# Mutating a minibinder against a Swt1-like HEPN domain

The target was a Swt1-like HEPN domain-containing protein from Bacillaceae: MNTTEFMKEAYGVLYEIETGLRQYIELTMKTTYGVGWFIKAPLTMKYKPYTKHFDNFDYHELISMLRAYSCFDDIPKGVYSQLLMTVPTRNKIAHCKIVNEAEKVELQDTYKLLLKYISLPDEIIS

The starting design was a 93-residue minibinder: ENYYVRILRRYLKKLKKLLKELKKFRKKYGASEEILALIGQTIFHIIKIEPILFVADSPGKILEDDFLEDFTQDVIDSYKVIKKQFKEVQAKN

The predicted pose of the binder on its target:
């Protein structure tokens, strides 16, 4: 496998992790706080109001939300820790830097773990 | 150790100390809207810093300066604002 194909695969796995996490957070927050959750949730917690659209949250900001609100308290600390360990790899990919085989495997393992614990609504199959 | 990580460690300690002081004030003088907002904002920054330091402490993990710079400046500025506002609330009581 050449470097371009290797990096395309790593990016693809990251894309699935980040989009899956974003969708899961959005669904869970809507369920907990309603349609206006993006304003209501930080107000309820007395957090600083969010200053950018949720679609513009960086990967590490999405992961941090799993600690910010009690509706995510059922997520195992191991899952949270494993997500955090991928932040440097995500930053390398975002800057078009080469990731190594261990970093790519870590992304793949994180994706498998995410699918196990963070179920998304299945719009077509289930 | 990365320059910004060192600053973030220092400010995490400062924020945790400030959080304890805010909670003591709330217990003594009551849960005004002002104190609850300061507590929430302090917790907000603690939650954002702790993951970064967890990654920074992990072997073989490198956080780049571009990633850290704006984040660290926001933490410094926010700490100063929260501390100033707390001093103003304390002066009223």
């Amino acid at each position: 496998m050449n470097t371009t194909e290797f990096m395309k695969e790593a990016y693809g796995v990251l894309y699935e992790i980040e989009t899956g996490l974003r969708q899961y957070i959005e669904l869970t927050m809507k369920t907990t706080y309603g349609v206006g959750w993006f304003i209501k949730a930080p107000l309820t917690m007395k957090y600083k109001p969010y200053t950018k659209h949720f679609d513009n949250f960086d990967y590490h900001e999405l992961i941090s939300m799993l600690r910010a609100y009690s509706c995510f308290d059922d997520i195992p600390k191991g899952v949270y820790s494993q997500l955090l360990m991928t932040v440097p790899t995500r930053n390398k990919i975002a800057h078009c830097k080469i990731v190594n085989e261990a970093e790519k495997v870590e992304l793949q393992d994180t994706y498998k773990l995410l699918l196990k614990y963070i179920s998304l609504p299945d719009e077509i199959i289930s | 150790e990365n320059y910004y990580v060192r600053i973030l460690r220092r400010y995490l300690k400062k924020l945790k100390k400030l959080l304890k002081e805010l909670k003591k004030f709330r217990k003594k003088y009551g849960a005004s809207e002002e104190i609850l907002a300061l507590i929430g904002q302090t917790i907000f920054h603690i939650i954002k810093i702790e993951p970064i330091l967890f990654v920074a402490d992990s072997p073989g993990k490198i956080l780049e300066d571009d990633f850290l710079e704006d984040f660290t400046q926001d933490v410094i500025d926010s700490y100063k604002v929260i501390k100033k506002q707390f001093k103003e609330v304390q002066a009223k009581n």

The site was mostly helical. The binder's second helix ran from the target's K46–K48 loop past R67 and A68 to a hydrophobic patch at L84, M85 and P88. The following loop and third helix reached target H60, V87, N91, H95, K97 and E106.

All structures and binding outcomes here were computed from models, not measured. Each variant was compared with the working design, the best one up to that point.

## I47S and F54M

Binder I47 lay against target R67 and A68, and binder F54 against target S81, L84 and M85. Relative to the starting design, predicted binding deteriorated sharply. No reliable pose emerged. Shrinking one hydrophobic side chain and making another flexible probably weakened the packing, though their shares could not be separated.

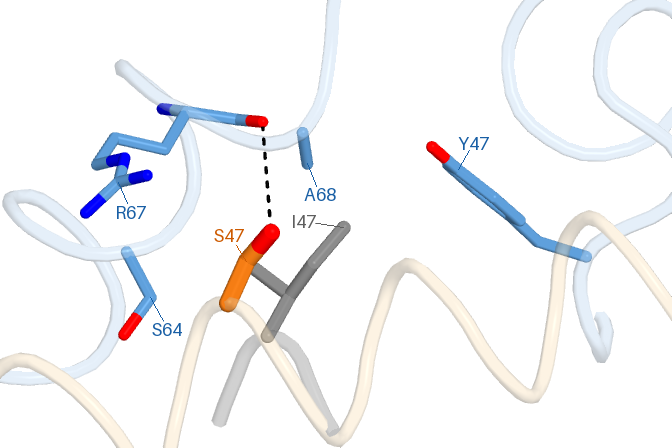
I47S near target Y47, S64, R67 and A68, with the old side chain gray, the new one orange and target residues blue. Dashes in these pictures mark polar contacts in a single prediction; some don't hold up in repeat predictions, and the text doesn't count them.

## E33K

Binder E33, in the second helix, formed a salt bridge with target K46. Lysine here strongly disfavored modelled binding. The complex could not be placed with confidence, plausibly because an attractive pair had become two positive charges.

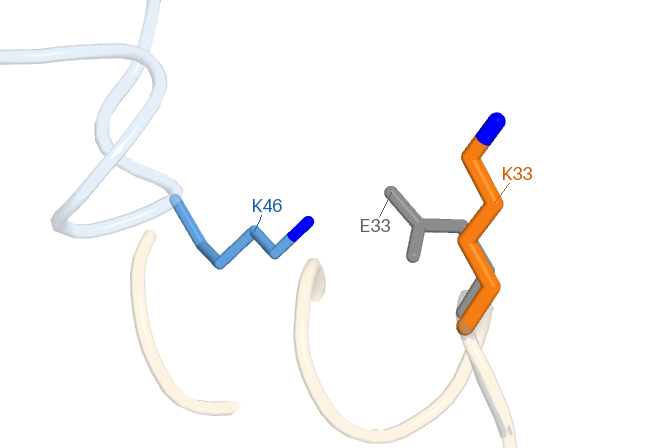
E33K, laid onto the earlier pose, beside target K46.

## E64D

From the loop, binder E64 hydrogen-bonded to target H95 and paired with target K97. The computed verdict on E64D was greatly reduced binding, with no dependable pose. Aspartate keeps the charge but is one carbon shorter, so reach may have mattered.

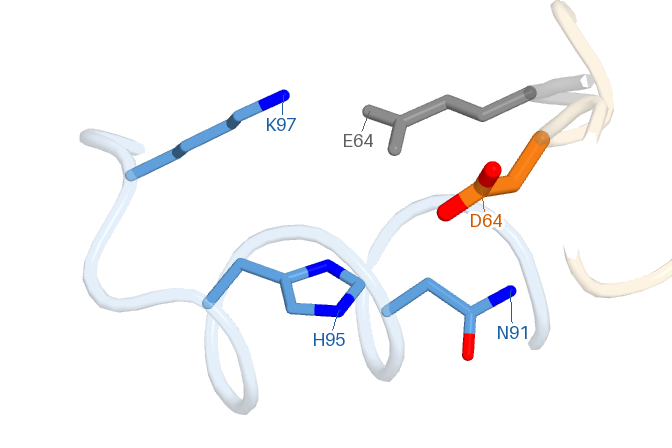
E64D with target N91, H95 and K97.

## I47M

This variant changed only binder I47, the neighbor of target R67 and A68. Summed up briefly, the prediction was much worse. The binder found no convincing placement. Methionine is also hydrophobic, which suggests that isoleucine's compact, branched shape counted too.

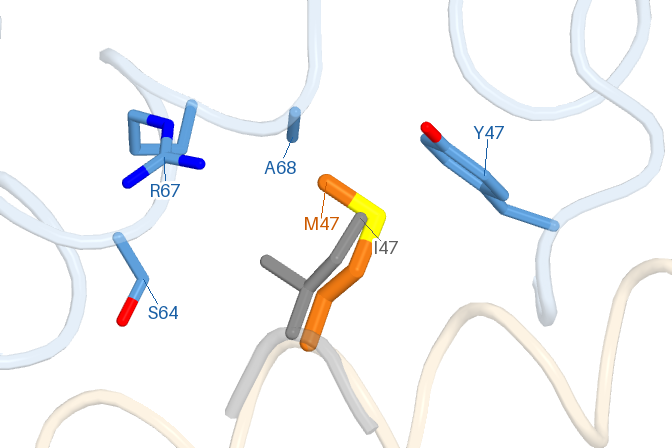
I47M with target Y47, S64, R67 and A68.

## E50K

Binder E50, midway along the second helix, made a salt bridge to target R67. In the model, E50K seemed highly unfavorable to binding. The pose became uncertain, probably because lysine removed the bridge and faced the arginine with a like charge.

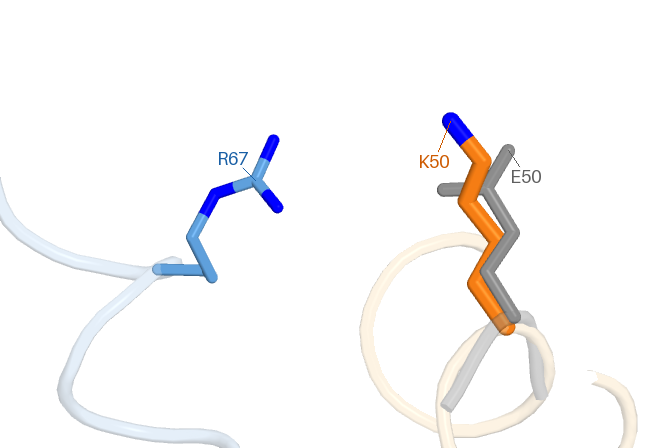
E50K beside target R67.

## E64S

Serine replaced binder E64, the partner of target H95 and K97. Against the working design, predicted binding deteriorated. S64 kept no consistent contact with the target. Like aspartate, it was probably too short, although the contacts did not explain why it cost less.

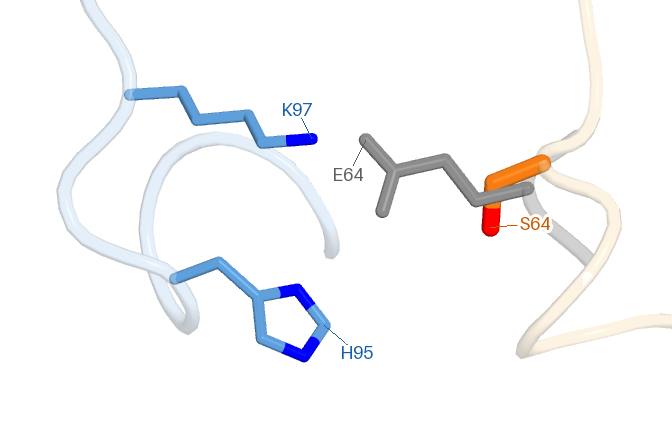
E64S with target H95 and K97.

## L63F

Binder L63, in the loop, only grazed target V87 and P88. Phenylalanine had a roughly neutral influence on computed binding and was not kept. The ring rested on both residues and other contacts appeared nearby, but binder F54 lost target S81 and L84, and binder K61 lost its packing on target P88. Gains and losses may have cancelled.

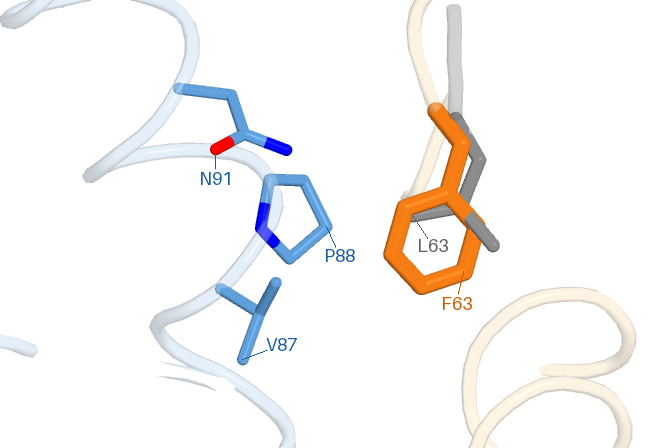
L63F with target V87, P88 and N91.

## F44Y

Binder F44, in the second helix, leaned on target Y47 and K48. The modelled verdict on F44Y was essentially unchanged binding, so the working design stayed. Tyrosine touched only target Y47, and its hydroxyl apparently added nothing useful.

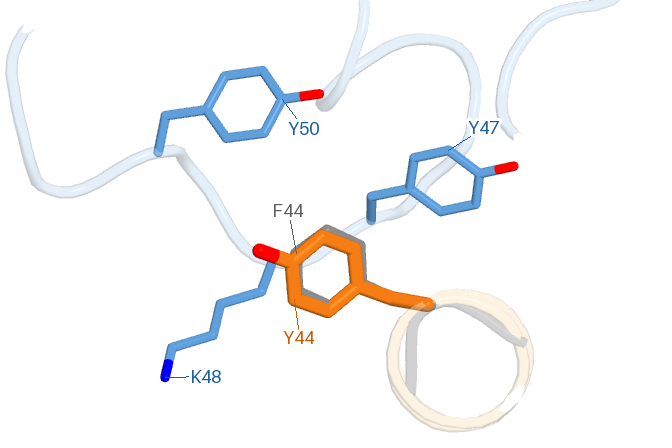
F44Y with target Y47, K48 and Y50.

## I62V and E64A

In the loop, binder I62 brushed target P88, while binder E64 held target H95 and K97. In a word, the prediction was worse. V62 met target N91, A64 had no lasting partner, and packing along the second helix rearranged. Losing the glutamate was the likelier cause, given the other mutations at 64, but I62V was never tested alone.

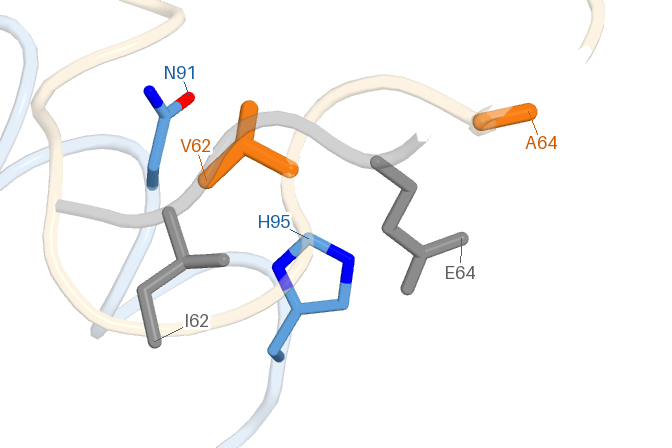
I62V and E64A near target N91 and H95, with the old binder laid onto the new pose.

## F44D

Aspartate replaced the binder F44 ring that lay against target Y47 and K48. It seemed favorable to predicted binding, and this variant became the working design. D44 still touched target Y47. An acid might suit this lysine-bearing target loop, but no salt bridge appeared, so the contacts left the gain unexplained.

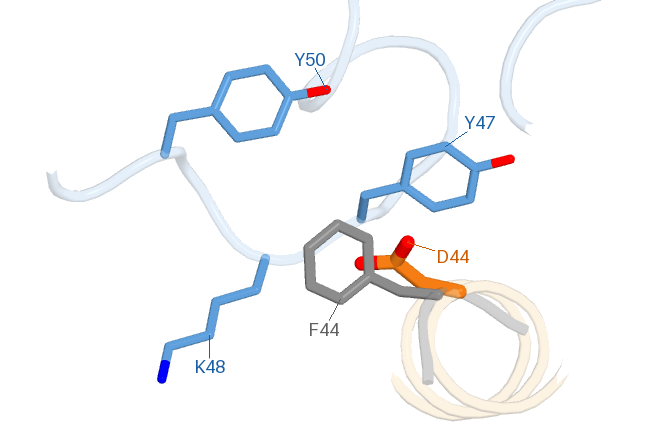
F44D with target Y47, K48 and Y50.

## E21K and Q41A

Binder E21, in the first helix, had no regular target contact, and binder Q41 shared a backbone-to-backbone hydrogen bond with target K46. Relative to the F44D design, computed binding fell steeply. No trustworthy pose remained. Alanine can make the same backbone bond and position 21 was outside the interface, so the contacts implicated neither mutation clearly.

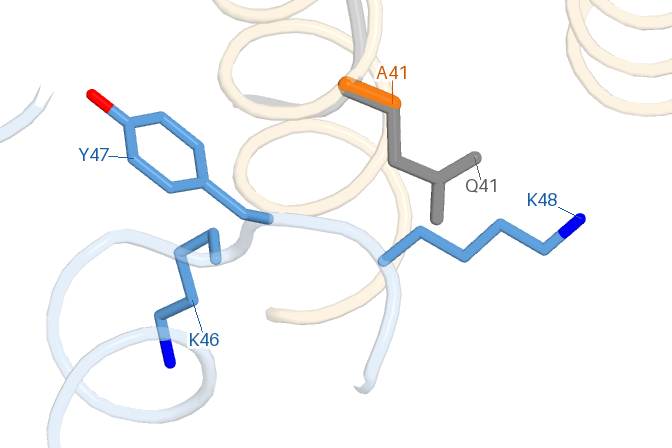
Q41A, laid onto the earlier pose, with target K46, Y47 and K48.

## P51D

Binder P51 sat within the second helix against target L84. Aspartate there disfavored modelled binding and was set aside. Yet D51 bridged to target R67, hydrogen-bonded to target Y80 and packed against Y80 and L84. Binder I47 meanwhile lost target A68. In this pose, the new bonds may not have repaid the cost of partly burying a charge.

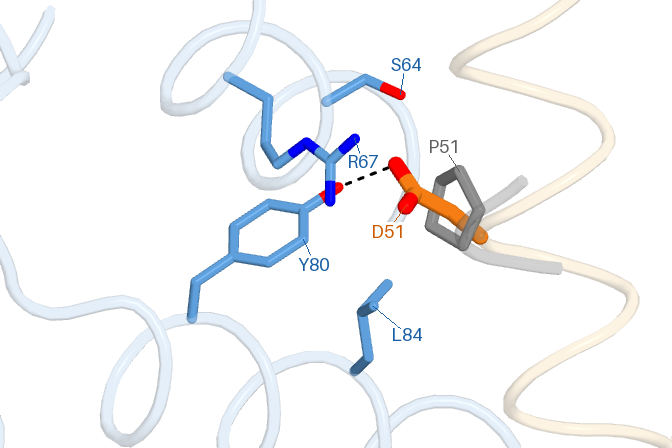
P51D with target S64, R67, Y80 and L84.

## H45Q

Binder H45, in the second helix, made no persistent contact with the target. The predicted verdict on H45Q was improved binding, and it joined F44D in the working design. Q45 had no stable target partner either, so any benefit was presumably indirect, perhaps through the helix itself.

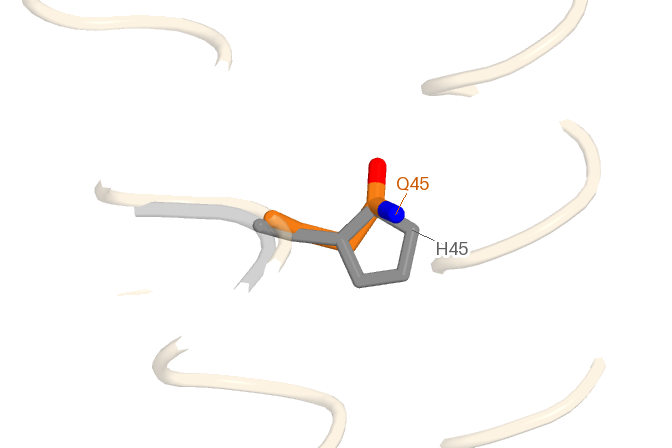
H45Q, with no target residue close enough to be drawn.

## D44F and Q85E

Binder D44 touched target Y47, while binder Q85, in the third helix, had no consistent partner. The prediction for the pair was far worse. The restored F44 lay on target Y47, and E85 stayed free. Undoing F44D probably contributed, but the contacts did not account for so large a drop.

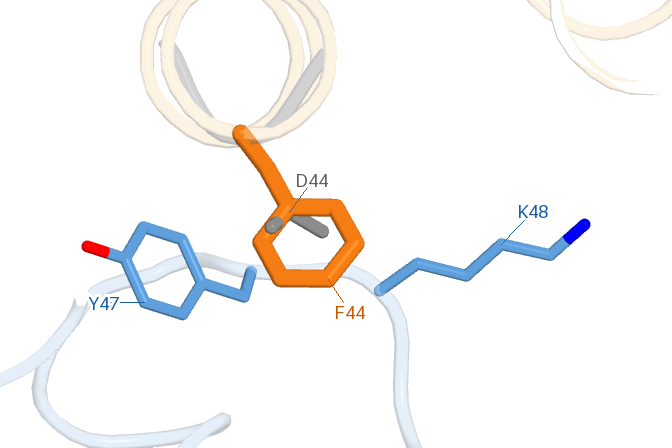
D44F with target Y47 and K48.

## D44F and P51D

Here binder D44, against target Y47, changed together with binder P51, against target L84. The combination seemed highly favorable to computed binding and became the working design, retaining H45Q.

The pose shifted. Binder F44 now nestled among target M45, F57, S64, M65 and A68, a largely hydrophobic pocket suited to an aromatic ring. Binder D51 hydrogen-bonded to target S64 and Y80, bridged to R67 and packed against Y80 and L84. Binder I47 gained target S64, and binder K48 paired with target E61, while the bridge from binder E33 to target K46 was lost.

Neither mutation had been part of an improvement before, so they probably cooperated, perhaps with help from Q45. Replacing proline, which lacks a backbone NH, may have let the helix settle so that the ring reached the pocket.

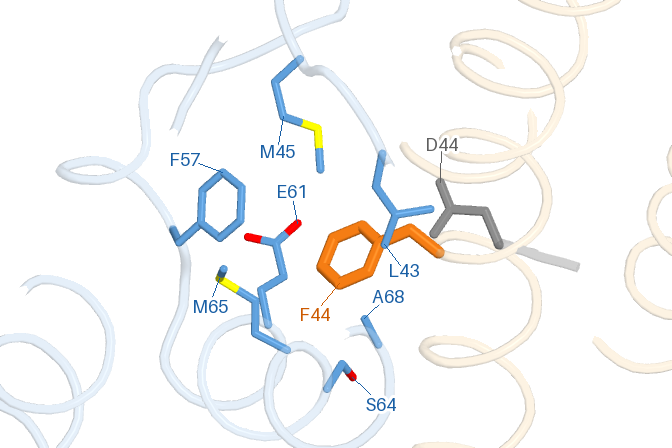
D44F with target L43, M45, F57, E61, S64, M65 and A68.

## F54Y and D66K

Binder F54 covered target S81, L84 and M85, and binder D66, in the third helix, skimmed target H95. Predicted binding stayed about level with the working design, and neither mutation was kept. Y54 preserved all three contacts, while K66 had no regular partner. Either ring apparently suited the patch.

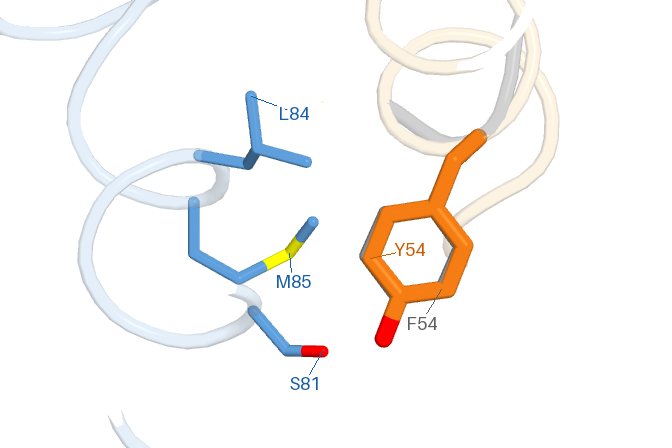
F54Y with target S81, L84 and M85.

## Q41T

In the shifted pose, binder Q41 only lightly touched target T44 and Y47. Threonine had little influence on modelled binding and was not adopted. T41 hydrogen-bonded to the backbone of target P42, but such a peripheral bond may merely have replaced one to water.

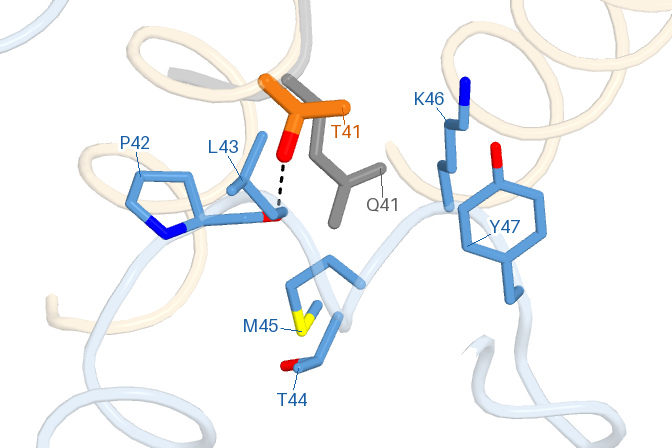
Q41T beside target residues P42 through Y47.

## V55F

Binder V55, in the second helix, fitted against target L84 and P88. The computed verdict on V55F was greatly reduced binding. No credible pose was found, probably because the ring was too large for the space valine had filled.

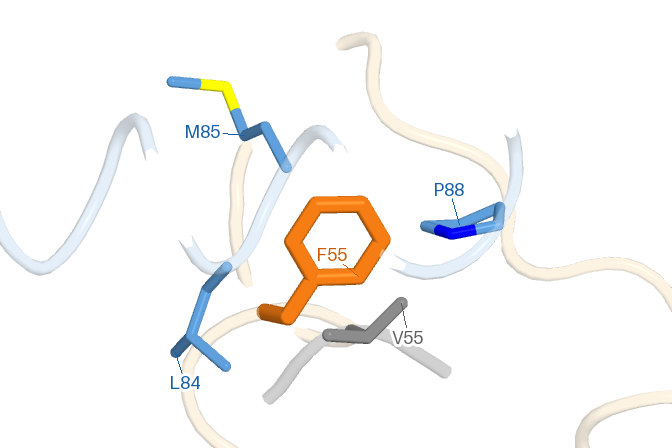
V55F with target L84, M85 and P88.

## The best design

The best design came from the D44F and P51D variant: ENYYVRILRRYLKKLKKLLKELKKFRKKYGASEEILALIGQTIFQIIKIEDILFVADSPGKILEDDFLEDFTQDVIDSYKVIKKQFKEVQAKN

With F44 restored, it differed from the start only by H45Q and P51D. Its predicted binding was far better, and its interface was modelled with confidence.

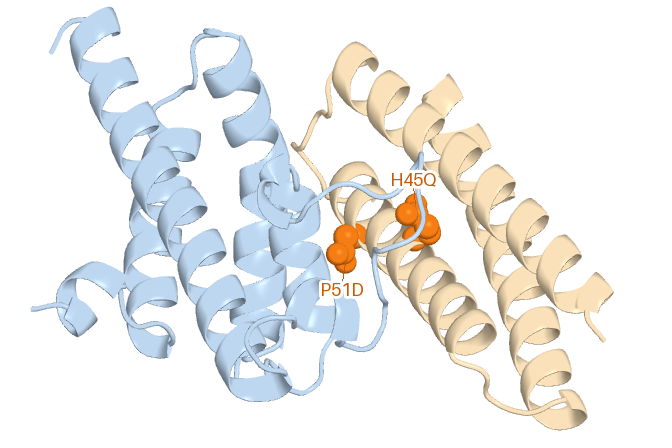
The final complex, with the target pale blue, the binder pale orange and side chains that differ from the start as orange spheres.

## What this target wants

The predictions favored a hydrophobic face on the binder's second helix: F44 in the pocket of target M45, F57 and M65, branched I47 against target R67 and A68, an aromatic ring at 54 over target L84 and M85, and small V55 beside target P88. Binder F67 added packing against target H60, V87 and N91.

They also favored matched charges. Binder E50 and D51 engaged target R67, and the full length of binder E64 reached target H95 and K97. Binder K48 and K61 paired with target E61 and E106, respectively, though neither lysine was mutated. D51 paid off only in the design that also carried F44 and Q45.

The predictions argued against methionine at binder position 47, lysine at 50, a bulky ring at 55 and shorter side chains at 64. Lysine at 33 was also disfavored, at least in the original pose. Extra contacts at 41 or 63 brought no predicted gain.